Client: The target is a pentapeptide repeat-containing protein, with this sequence: MSAGKRCKLKLHQYNTNIFDEFRIKCNKCSGLCCTALYFSKYDGFPADKAAGIPCSYLDDCFRCSIHKELHSRHMKGCLAYDCCGAGQTVTSLYGDENWKSNPPIAQEVFDVFVKTYYLQQILWYMSEVLTLLPAKSLWAEADSCIKELHLLLKSTPQNILDFDMEVCRTKVNALLNKAWIMVKQQVGNPKDIAGKKDFMGHNFKKSRLNGCDFSSALLIAANLEECDLTGCNFLGADMRDTNIQNADLSESIFLTQGQINAAKGNLNTRIPGHLIRPSEWD

The starting minibinder is: MLKEELKELLNKIISAESQEDFSESSEELEDFFDEIKEQSKEEARELFRVFFDVYKKFKSEELKNTLGFNQFKALRAFFSEFVYLLYR

In silico complex, binder last:
Amino acid sequence: MSAGKRCKLKLHQYNTNIFDEFRIKCNKCSGLCCTALYFSKYDGFPADKAAGIPCSYLDDCFRCSIHKELHSRHMKGCLAYDCCGAGQTVTSLYGDENWKSNPPIAQEVFDVFVKTYYLQQILWYMSEVLTLLPAKSLWAEADSCIKELHLLLKSTPQNILDFDMEVCRTKVNALLNKAWIMVKQQVGNPKDIAGKKDFMGHNFKKSRLNGCDFSSALLIAANLEECDLTGCNFLGADMRDTNIQNADLSESIFLTQGQINAAKGNLNTRIPGHLIRPSEWD
Amino acid sequence: MLKEELKELLNKIISAESQEDFSESSEELEDFFDEIKEQSKEEARELFRVFFDVYKKFKSEELKNTLGFNQFKALRAFFSEFVYLLYR
């Protein structure tokens, strides 16, 4: 009987090229988030900005004129926001037209952008399900959802606007919950927080939180420093200013790039392999 | 009085039916943020309970269109202010 090395529980098996479509390409975008979205200076944007009005720093080429200064200006909202590839997707869908060159279509473009953002998030989560070893029985269903949504996003703006998000969200949430249960079953003695969701400012430092359900949790300013977060579910959690320094999220599930960008990590923070480490952590 | 002002403002934000109505209420939101920054932690906790009840119920509206999404972003900005007041 061989003595096995003690190994960290492995929940993901990555094919990292399936996540390429979600990498933001702002140089191929007509500045959609900088125009369509309401900005508040209290949420880390340069100034208060009404929805539908372009940010004053968005230039005529759809580039941010202060992009290189975002970190030194402490523009946490701009640095954290990640459209999951919706900006370039919608821009490509409209070809040579955009909200600036054809003002009458602007509101339609913005509505398509918001729907596409949520469709891209659904695709992101379904793509993660395809990496989850405990959820292999769900891979065919996740793949079917991905194919359906890819066809929708290649179709027309009107098809995207008419798409029934509520029916889709209900089916997707059920699948994500099944995947979560299968992941939790792999965690020995999973941490039970008894359905609590409000952890604003809570100090978990160095706690064993393996298998904890943080879905939809308020983790704003919570301290997860030095925590082992293997098998933790972060679906829909608010992670603004969450301290994840020295924490191990490498086998956490249902994290988005926006959540990671909004959290406070460092050199030693480990994140899932399909996410990109924020440069300011180094 | 601030609780009632917050309730009225939140109702204006979530009940906006046009970008113009939302723009008006978002300006009032910005003014309200300036007013509450002087509050004690104790007053901020009371305002947070009022806010949180609205916030947790509003989720489905963000999926409909730009208006719903931006209404949700305005609510998220309140969270940023409450984080400052409660934990700064």
């Amino acid at each position: 009987m061989s003595a096995g090395k003690r190994c960290k529980l492995k929940l993901h098996q990555y094919n990292t090229n399936i996540f390429d479509e979600f990498r933001i390409k702002c140089n191929k975008c007509s500045g959609l988030c900088c125009t369509a979205l309401y900005f508040s200076k209290y949420d880390g944007f340069p100034a208060d900005k009404a929805a539908g009005i372009p940010c004053s720093y968005l230039d005529d080429c759809f580039r941010c004129s202060i992009h290189k200064e975002l970190h030194s200006r402490h523009m946490k909202g701009c640095l954290a926001y990640d459209c999951c590839g919706a900006g370039q997707t919608v821009t490509s869908l409209y070809g040579d037209e955009n909200w600036k060159s054809n003002p009458p279509i602007a509101q339609e473009v913005f509505d398509v952008f918001v729907k596409t953002y949520y469709l891209q998030q659904i695709l992101w989560y379904m793509s993660e399900v395809l990496t989850l070893l405990p959820a292999k029985s769900l891979w065919a269903e996740a793949d079917s959802c991905i194919k359906e949504l890819h066809l929708l996003l290649k179709s027309t703006p009107q098809n995207i606007l008419d798409f029934d998000m509520e029916v889709c969200r209900t089916k997707v949430n059920a699948l994500l919950n099944k995947a979560w249960i299968m992941v939790k079953q792999q965690v020995g003695n999973p941490k039970d927080i008894a359905g609590k969701k409000d952890f604003m400012g809570h100090n978990f430092k160095k706690s064993r939180l393996n298998g904890c359900d943080f879905s939809s949790a308020l983790l704003i300013a919570a301290n997860l420093e030095e925590c082992d977060l293997t098998g933790c579910n972060f679906l829909g959690a608010d992670m603004r200013d969450t301290n994840i320094q020295n924490a191990d999220l490498s086998e956490s599930i249902f994290l988005t790039q926006g959540q990671i960008n909004a959290a406070k990590g460092n050199l030693n923070t480990r994140i899932p392999g399909h996410l990109i480490r924020p440069s300011e952590w180094d | 009085m601030l609780k009632e002002e917050l309730k009225e403002l939140l109702n204006k934000i979530i009940s906006a039916e046009s970008q113009e109505d939302f723009s008006e209420s978002s300006e009032e939101l910005e003014d309200f943020f300036d007013e509450i920054k002087e509050q004690s932690k104790e007053e901020a906790r009371e305002l947070f309970r009022v806010f949180f009840d609205v916030y947790k119920k509003f989720k489905s509206e963000e999926l409909k269109n730009t208006l719903g999404f931006n209404q949700f972003k305005a609510l998220r900005a309140f969270f940023s202010e409450f984080v400052y007041l409660l934990y700064r």

Consultant: Every structure and effect on binding here is a computed prediction, not a measurement.

Client: In the first trial, is the binder's E30L/F69I/K73E variant predicted to bind more weakly than the start, or more strongly?

Consultant: Far more weakly, by prediction, so the start stays. Originally, binder F69 rests against target L37, V114, Y117 and Y118, binder K73 against target L37 and Y38, and binder E30 near the like-charged target D48. The variant cannot be placed reliably on the target, so contacts cannot show which swap does the harm.

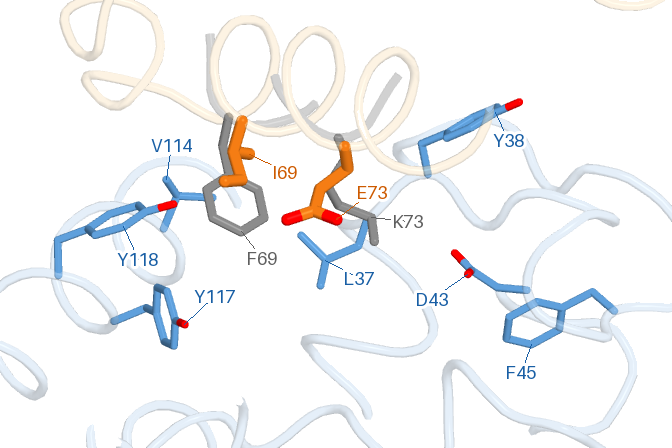
F69I/K73E is shown with old side chains in gray, new ones in orange, and target residues, including L37, Y38 and Y117, in blue. These views use one predicted model apiece and draw its polar contacts as dashes; the text counts only contacts that most of the models share.

Client: If T66V/Y84R were the only difference from the start, would modelled binding remain the same?

Consultant: No, it is predicted to increase, making this the best design so far. Binder V66 gives up threonine's side-chain hydrogen bonds but keeps a backbone bond to target D111 and nestles among A36, F110 and V114, nonpolar neighbors that plausibly suit valine. Binder Y84 has no lasting partner, whereas R84 forms a salt bridge with target D241. Either swap could be responsible.

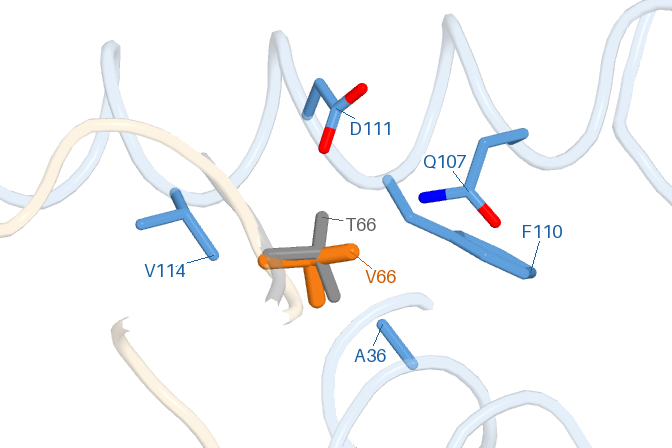
T66V is shown with target A36, F110, D111 and V114.

Client: Is K37R/F69A expected to render the binder less effective?

Consultant: Yes, far less effective in the prediction, and it is dropped. Binder R37 loses lysine's contact with target Y42. Binder A69 still reaches target V114 but no longer L37 or Y117, so removing the ring probably leaves a hydrophobic patch uncovered. Binder E30 and F33 also leave target Y42, so the damage may be shared.

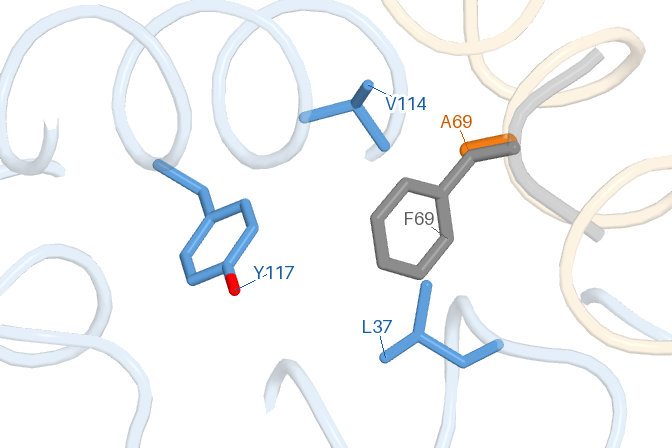
F69A is shown with target L37, V114 and Y117.

Client: Does predicted binding get worse or better with S80A/R88Q?

Consultant: Better, most likely, and both swaps carry forward. Binder S80 only grazes the target, as does A80, beside target I220 and R240. Binder Q88 meets target A221, where arginine has no stable contact, and binder F52 gains contact with target M200. A snugger fit along this nonpolar stretch may explain the gain.

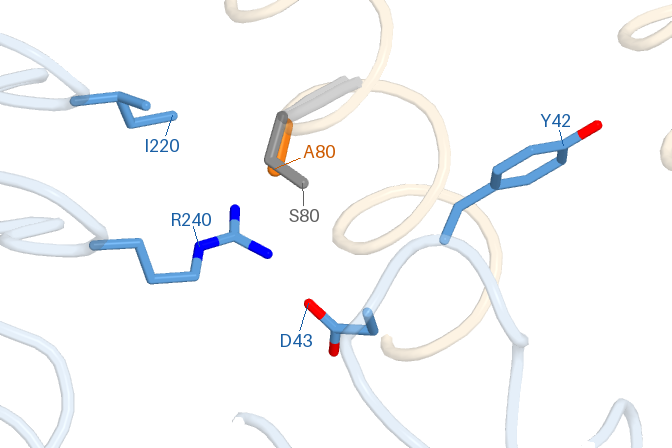
S80A is shown with target Y42, D43, I220 and R240.

Client: Is A74M/A77H/F79I expected to bind more weakly than the best design so far, or more strongly?

Consultant: More weakly, most likely, so it is set aside. Binder M74 lies against target Y38 as alanine does, and binder H77 adds a hydrogen bond to target S40. But binder F79 covers target M200, L218 and I220, while the smaller I79 merely skims that area. Binder S26, E30 and F33 also lose contacts. The missing ring, or crowding from the larger residues, could be the cause.

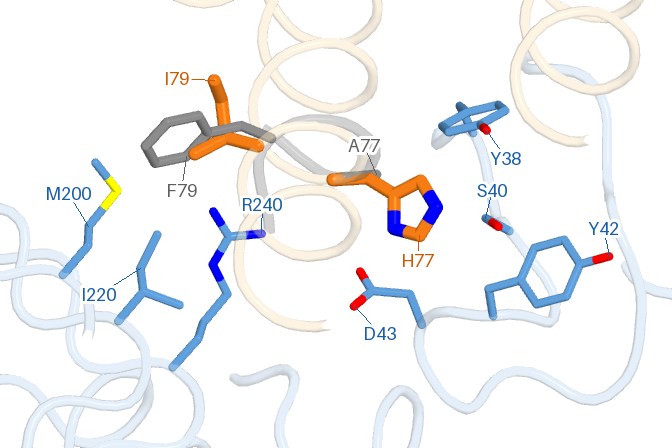
A77H/F79I is shown with target S40, Y42, D43, M200 and I220.

Client: If S60Q/L63N/V66P were the only change, would computed binding remain the same?

Consultant: No, it is expected to fall sharply, and the swaps are discarded. Binder position 60 has no regular partner either way. Binder N63 loosens leucine's contact with target Y118, and binder P66 loses valine's whole seat on target A36, F110, D111 and V114. Proline lacks a backbone amide hydrogen, which may explain the lost bond to D111.

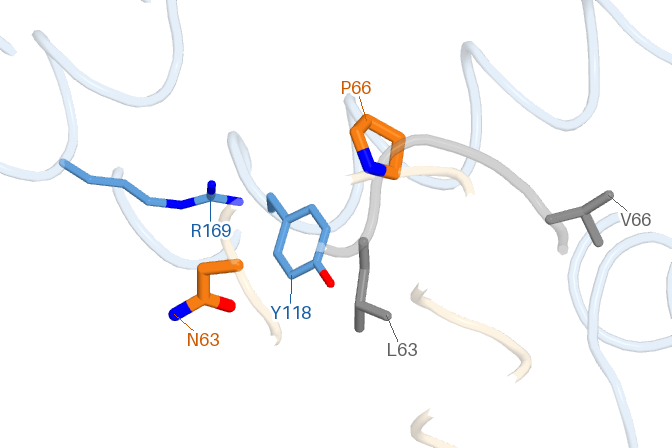
L63N/V66P is shown near target Y118 and R169, with the old binder laid onto the new pose.

Client: Does K64Y/K73R/F78I make the binder less effective, as modelled?

Consultant: No, it is predicted to be more effective, and becomes the best design so far. Binder K64 has no lasting contact, but Y64 lies against target Y118, M165 and E166 and hydrogen-bonds to E166 and R169. A ring with a hydroxyl suits such a mixed surface. Binder R73 keeps lysine's contacts with target L37 and Y38, and binder I78 stays on target Y42. That makes Y64 the likeliest contributor, though it is not tested alone.

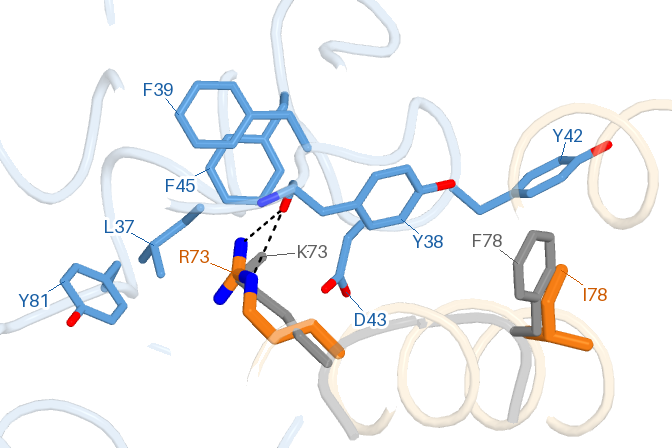
K73R/F78I is shown with target L37, Y38 and Y42.

Client: Is binding predicted to get worse or better with F48L/R76G?

Consultant: Much worse, most likely, so neither is kept. Binder L48 loses phenylalanine's contact with target M200. Binder G76 retains the backbone hydrogen bond to target R240, shedding both arginine's packing and its like-charge pairing there. The cost could come from uncovering M200 or from glycine loosening the helix.

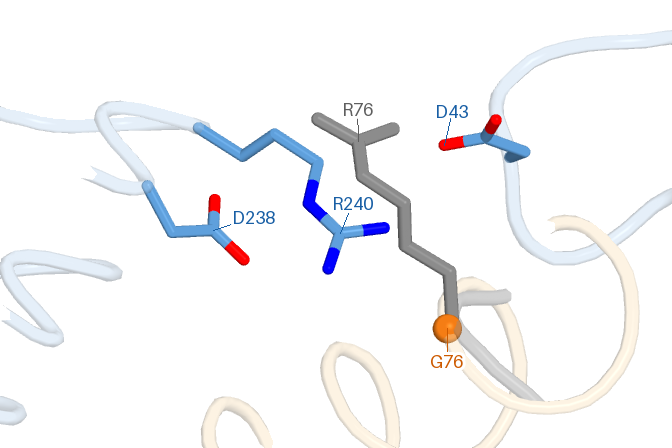
R76G is shown with target D43, D238 and R240.

Client: Is F58Y/F69H predicted to bind more weakly than the best design so far, or more strongly?

Consultant: Probably neither, so the design stays as it is. Binder position 58 has no steady partner with either ring. Binder H69 gives up target L37 but stays against V114, Y117 and Y118 and adds a hydrogen bond to Y118. Histidine's flat ring seems a workable stand-in for phenylalanine.

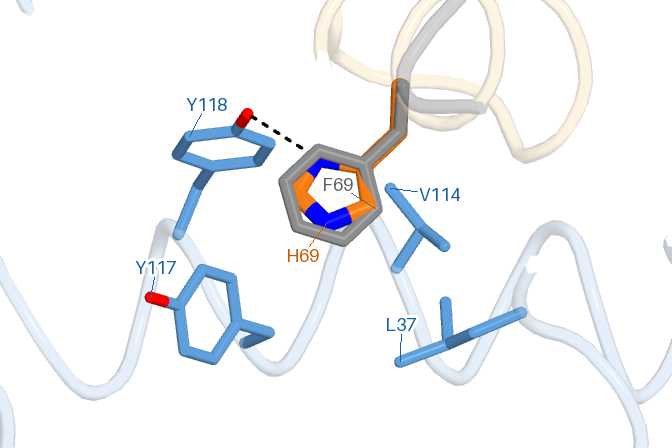
F69H is shown with target L37, V114, Y117 and Y118.

Client: With F48L/F69H as the only difference, would predicted binding remain the same?

Consultant: No, it would likely decrease, and the pair is dropped. Binder H69 makes the same trade as before, while binder L48 only brushes target M200. Since histidine is tolerated in the previous trial, suspicion falls on F48L: leucine may be too short to cover the methionine.

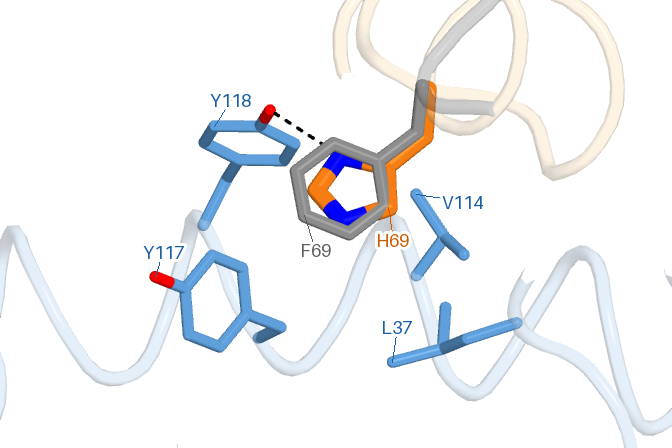
F69H is shown beside target L37, V114, Y117 and Y118.

Client: Is Q19A/G68A/F69H expected to render the binder less effective?

Consultant: No, it is modelled as about equally effective, and is not adopted. Binder A19 settles against target A51, which glutamine only grazes, and binder A68, like glycine, has no firm contact. Binder H69 again bonds to target Y118, supporting the idea that a polar ring is acceptable here.

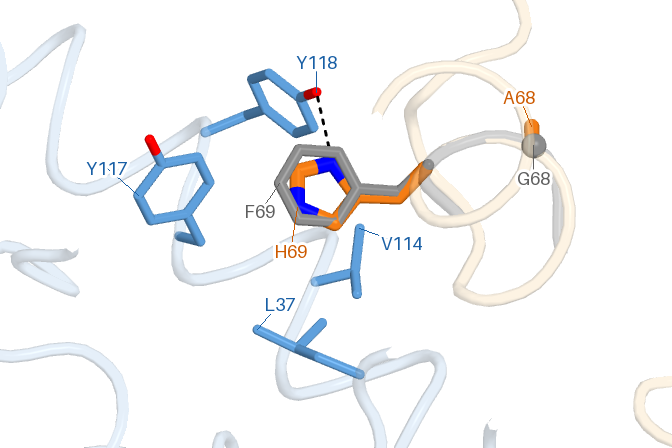
G68A/F69H is shown with target L37, V114, Y117 and Y118.

Client: Is computed binding worse or better with F48L/N65S/R76G?

Consultant: Worse, most likely, so nothing carries forward. Binder S65, like asparagine, only skims target D111 and V114, and binder G76 keeps its backbone bond to target R240. Binder L48 again has little hold on target M200. New contacts, such as binder S60 bonding to target E166, may explain why the loss is milder than with F48L/R76G alone.

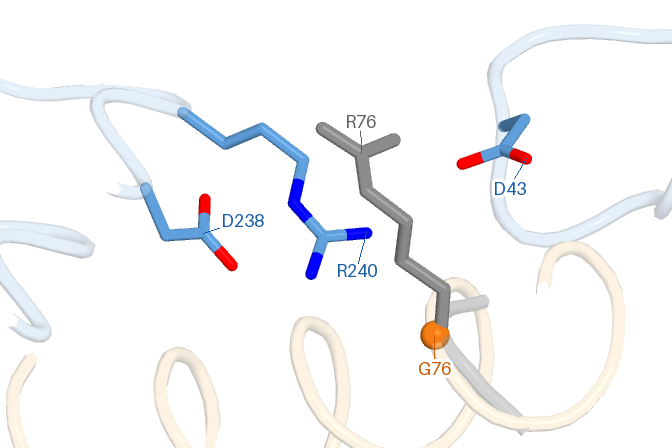
R76G is shown beside target D43, D238 and R240.

Client: Would F33I/R76G be expected to bind more weakly than the best design so far, or more strongly?

Consultant: Probably about equally, and it is not taken up. Binder I33 leans on target Y42 as phenylalanine does, and binder G76 still bonds to target R240 through the backbone. Arginine's side chain thus looks dispensable, which points further toward F48L as the cause of the earlier losses with R76G.

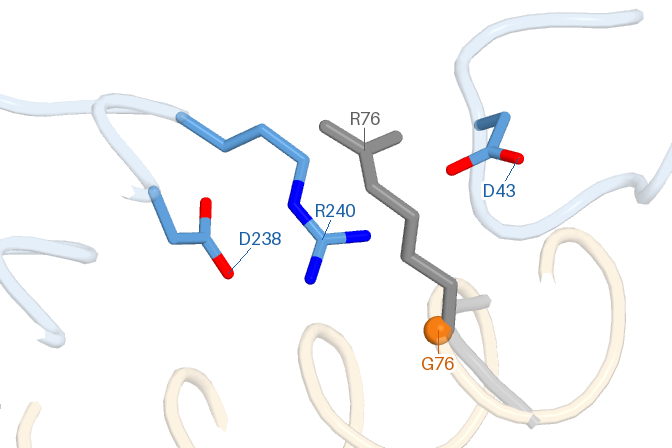
R76G is shown near target D43, D238 and R240.

Client: If F33R/E81L were the only change, would modelled binding remain the same?

Consultant: Yes, roughly, by prediction, so the best design so far stands. Binder R33 stays on target Y42 and adds a salt bridge to D48. However, binder L81 loses glutamate's contact with target Y42, and binder E30 loses its hydrogen bonds to target Y38 and S40. The gains and losses may cancel.

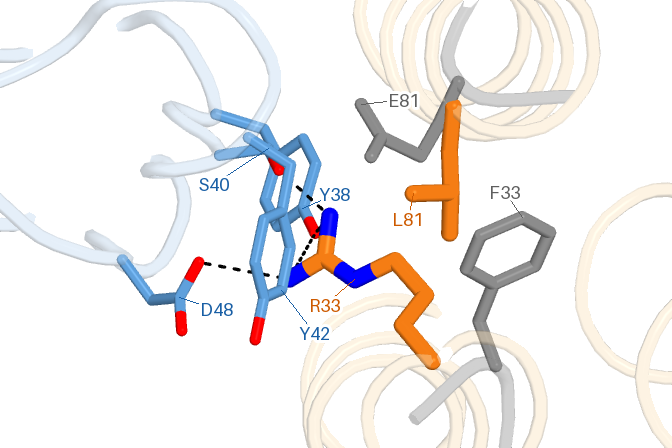
F33R/E81L is shown with target Y38, S40, Y42 and D48.

Client: Is F33I/D34I predicted to make the binder less effective?

Consultant: No, binding is expected to be similar, and the design is unchanged. Binder I33 keeps its contact with target Y42, but binder I34 cannot make aspartate's salt bridge to target K41 or its hydrogen bond to Y42. Binder D31 pairs with target K41 instead, perhaps compensating.

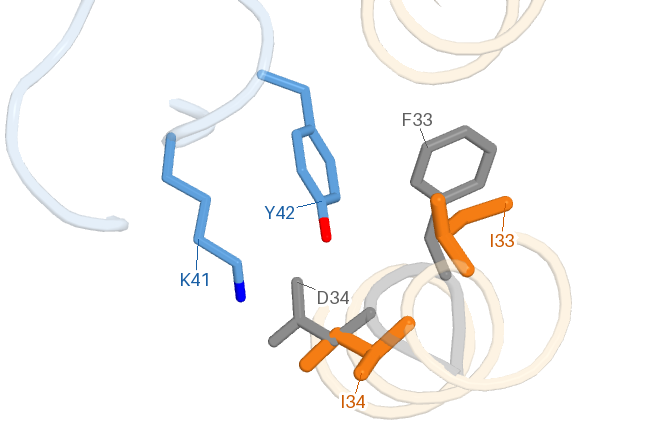
F33I/D34I is shown with target K41 and Y42.

Client: Does predicted binding get worse or better with A77Q/E81V?

Consultant: Most likely neither, so these swaps are left out. Binder Q77 keeps alanine's contact with target D43 and also reaches S40, while binder V81 has less contact with target Y42 than glutamate does. Binder R84 gains a salt bridge to target D43, with no evident net benefit.

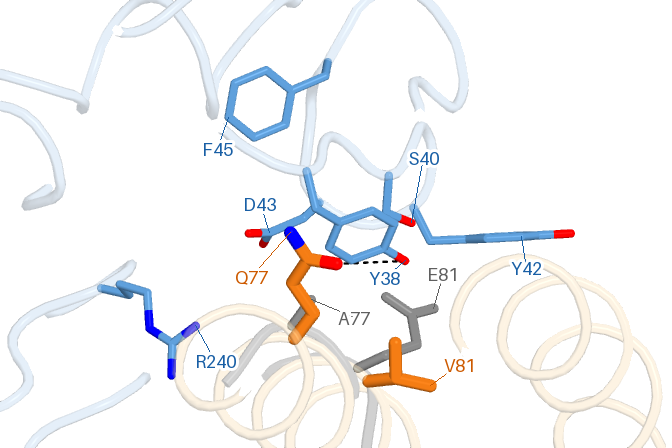
A77Q/E81V is shown with target S40, Y42 and D43.

Client: Which design is best overall?

Consultant: The one from the seventh trial, carrying K64Y/T66V/K73R/F78I/S80A/Y84R/R88Q. It is predicted to bind far better than the start, with a confidently modelled interface. Its sequence is: MLKEELKELLNKIISAESQEDFSESSEELEDFFDEIKEQSKEEARELFRVFFDVYKKFKSEELYNVLGFNQFRALRAIFAEFVRLLYQ

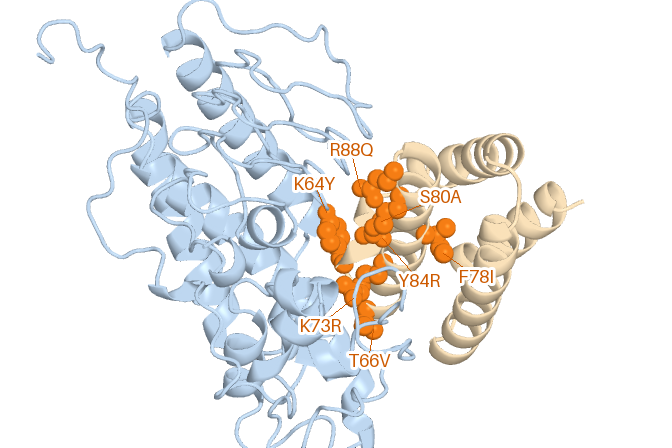
The whole final complex is shown with the target in pale blue, the binder in pale orange, and side chains that differ from the start as orange spheres.

Client: What does this target want from a binder?

Consultant: The predictions favor rings over its hydrophobic patches: binder F48 on target M200, binder F79 on target M200, L218 and I220, and phenylalanine or histidine at binder position 69 against target V114, Y117 and Y118. They also favor a compact nonpolar residue at binder position 66, tyrosine at 64 reaching target E166 and R169, and arginine at binder position 84 opposite target D241. Binder A80 and Q88 accompany a gain too. All of these are inferred from grouped swaps, so individual credit is uncertain.

Binder positions 33, 34, 76 and 81 appear tolerant, and an extra salt bridge does not necessarily help. The predictions disfavor variants that shrink binder F48, F69 or F79 to an aliphatic side chain, or that combine proline at 66 with a polar residue at 63. Charge reversal at binder position 73 also warrants caution, though its own effect is unresolved.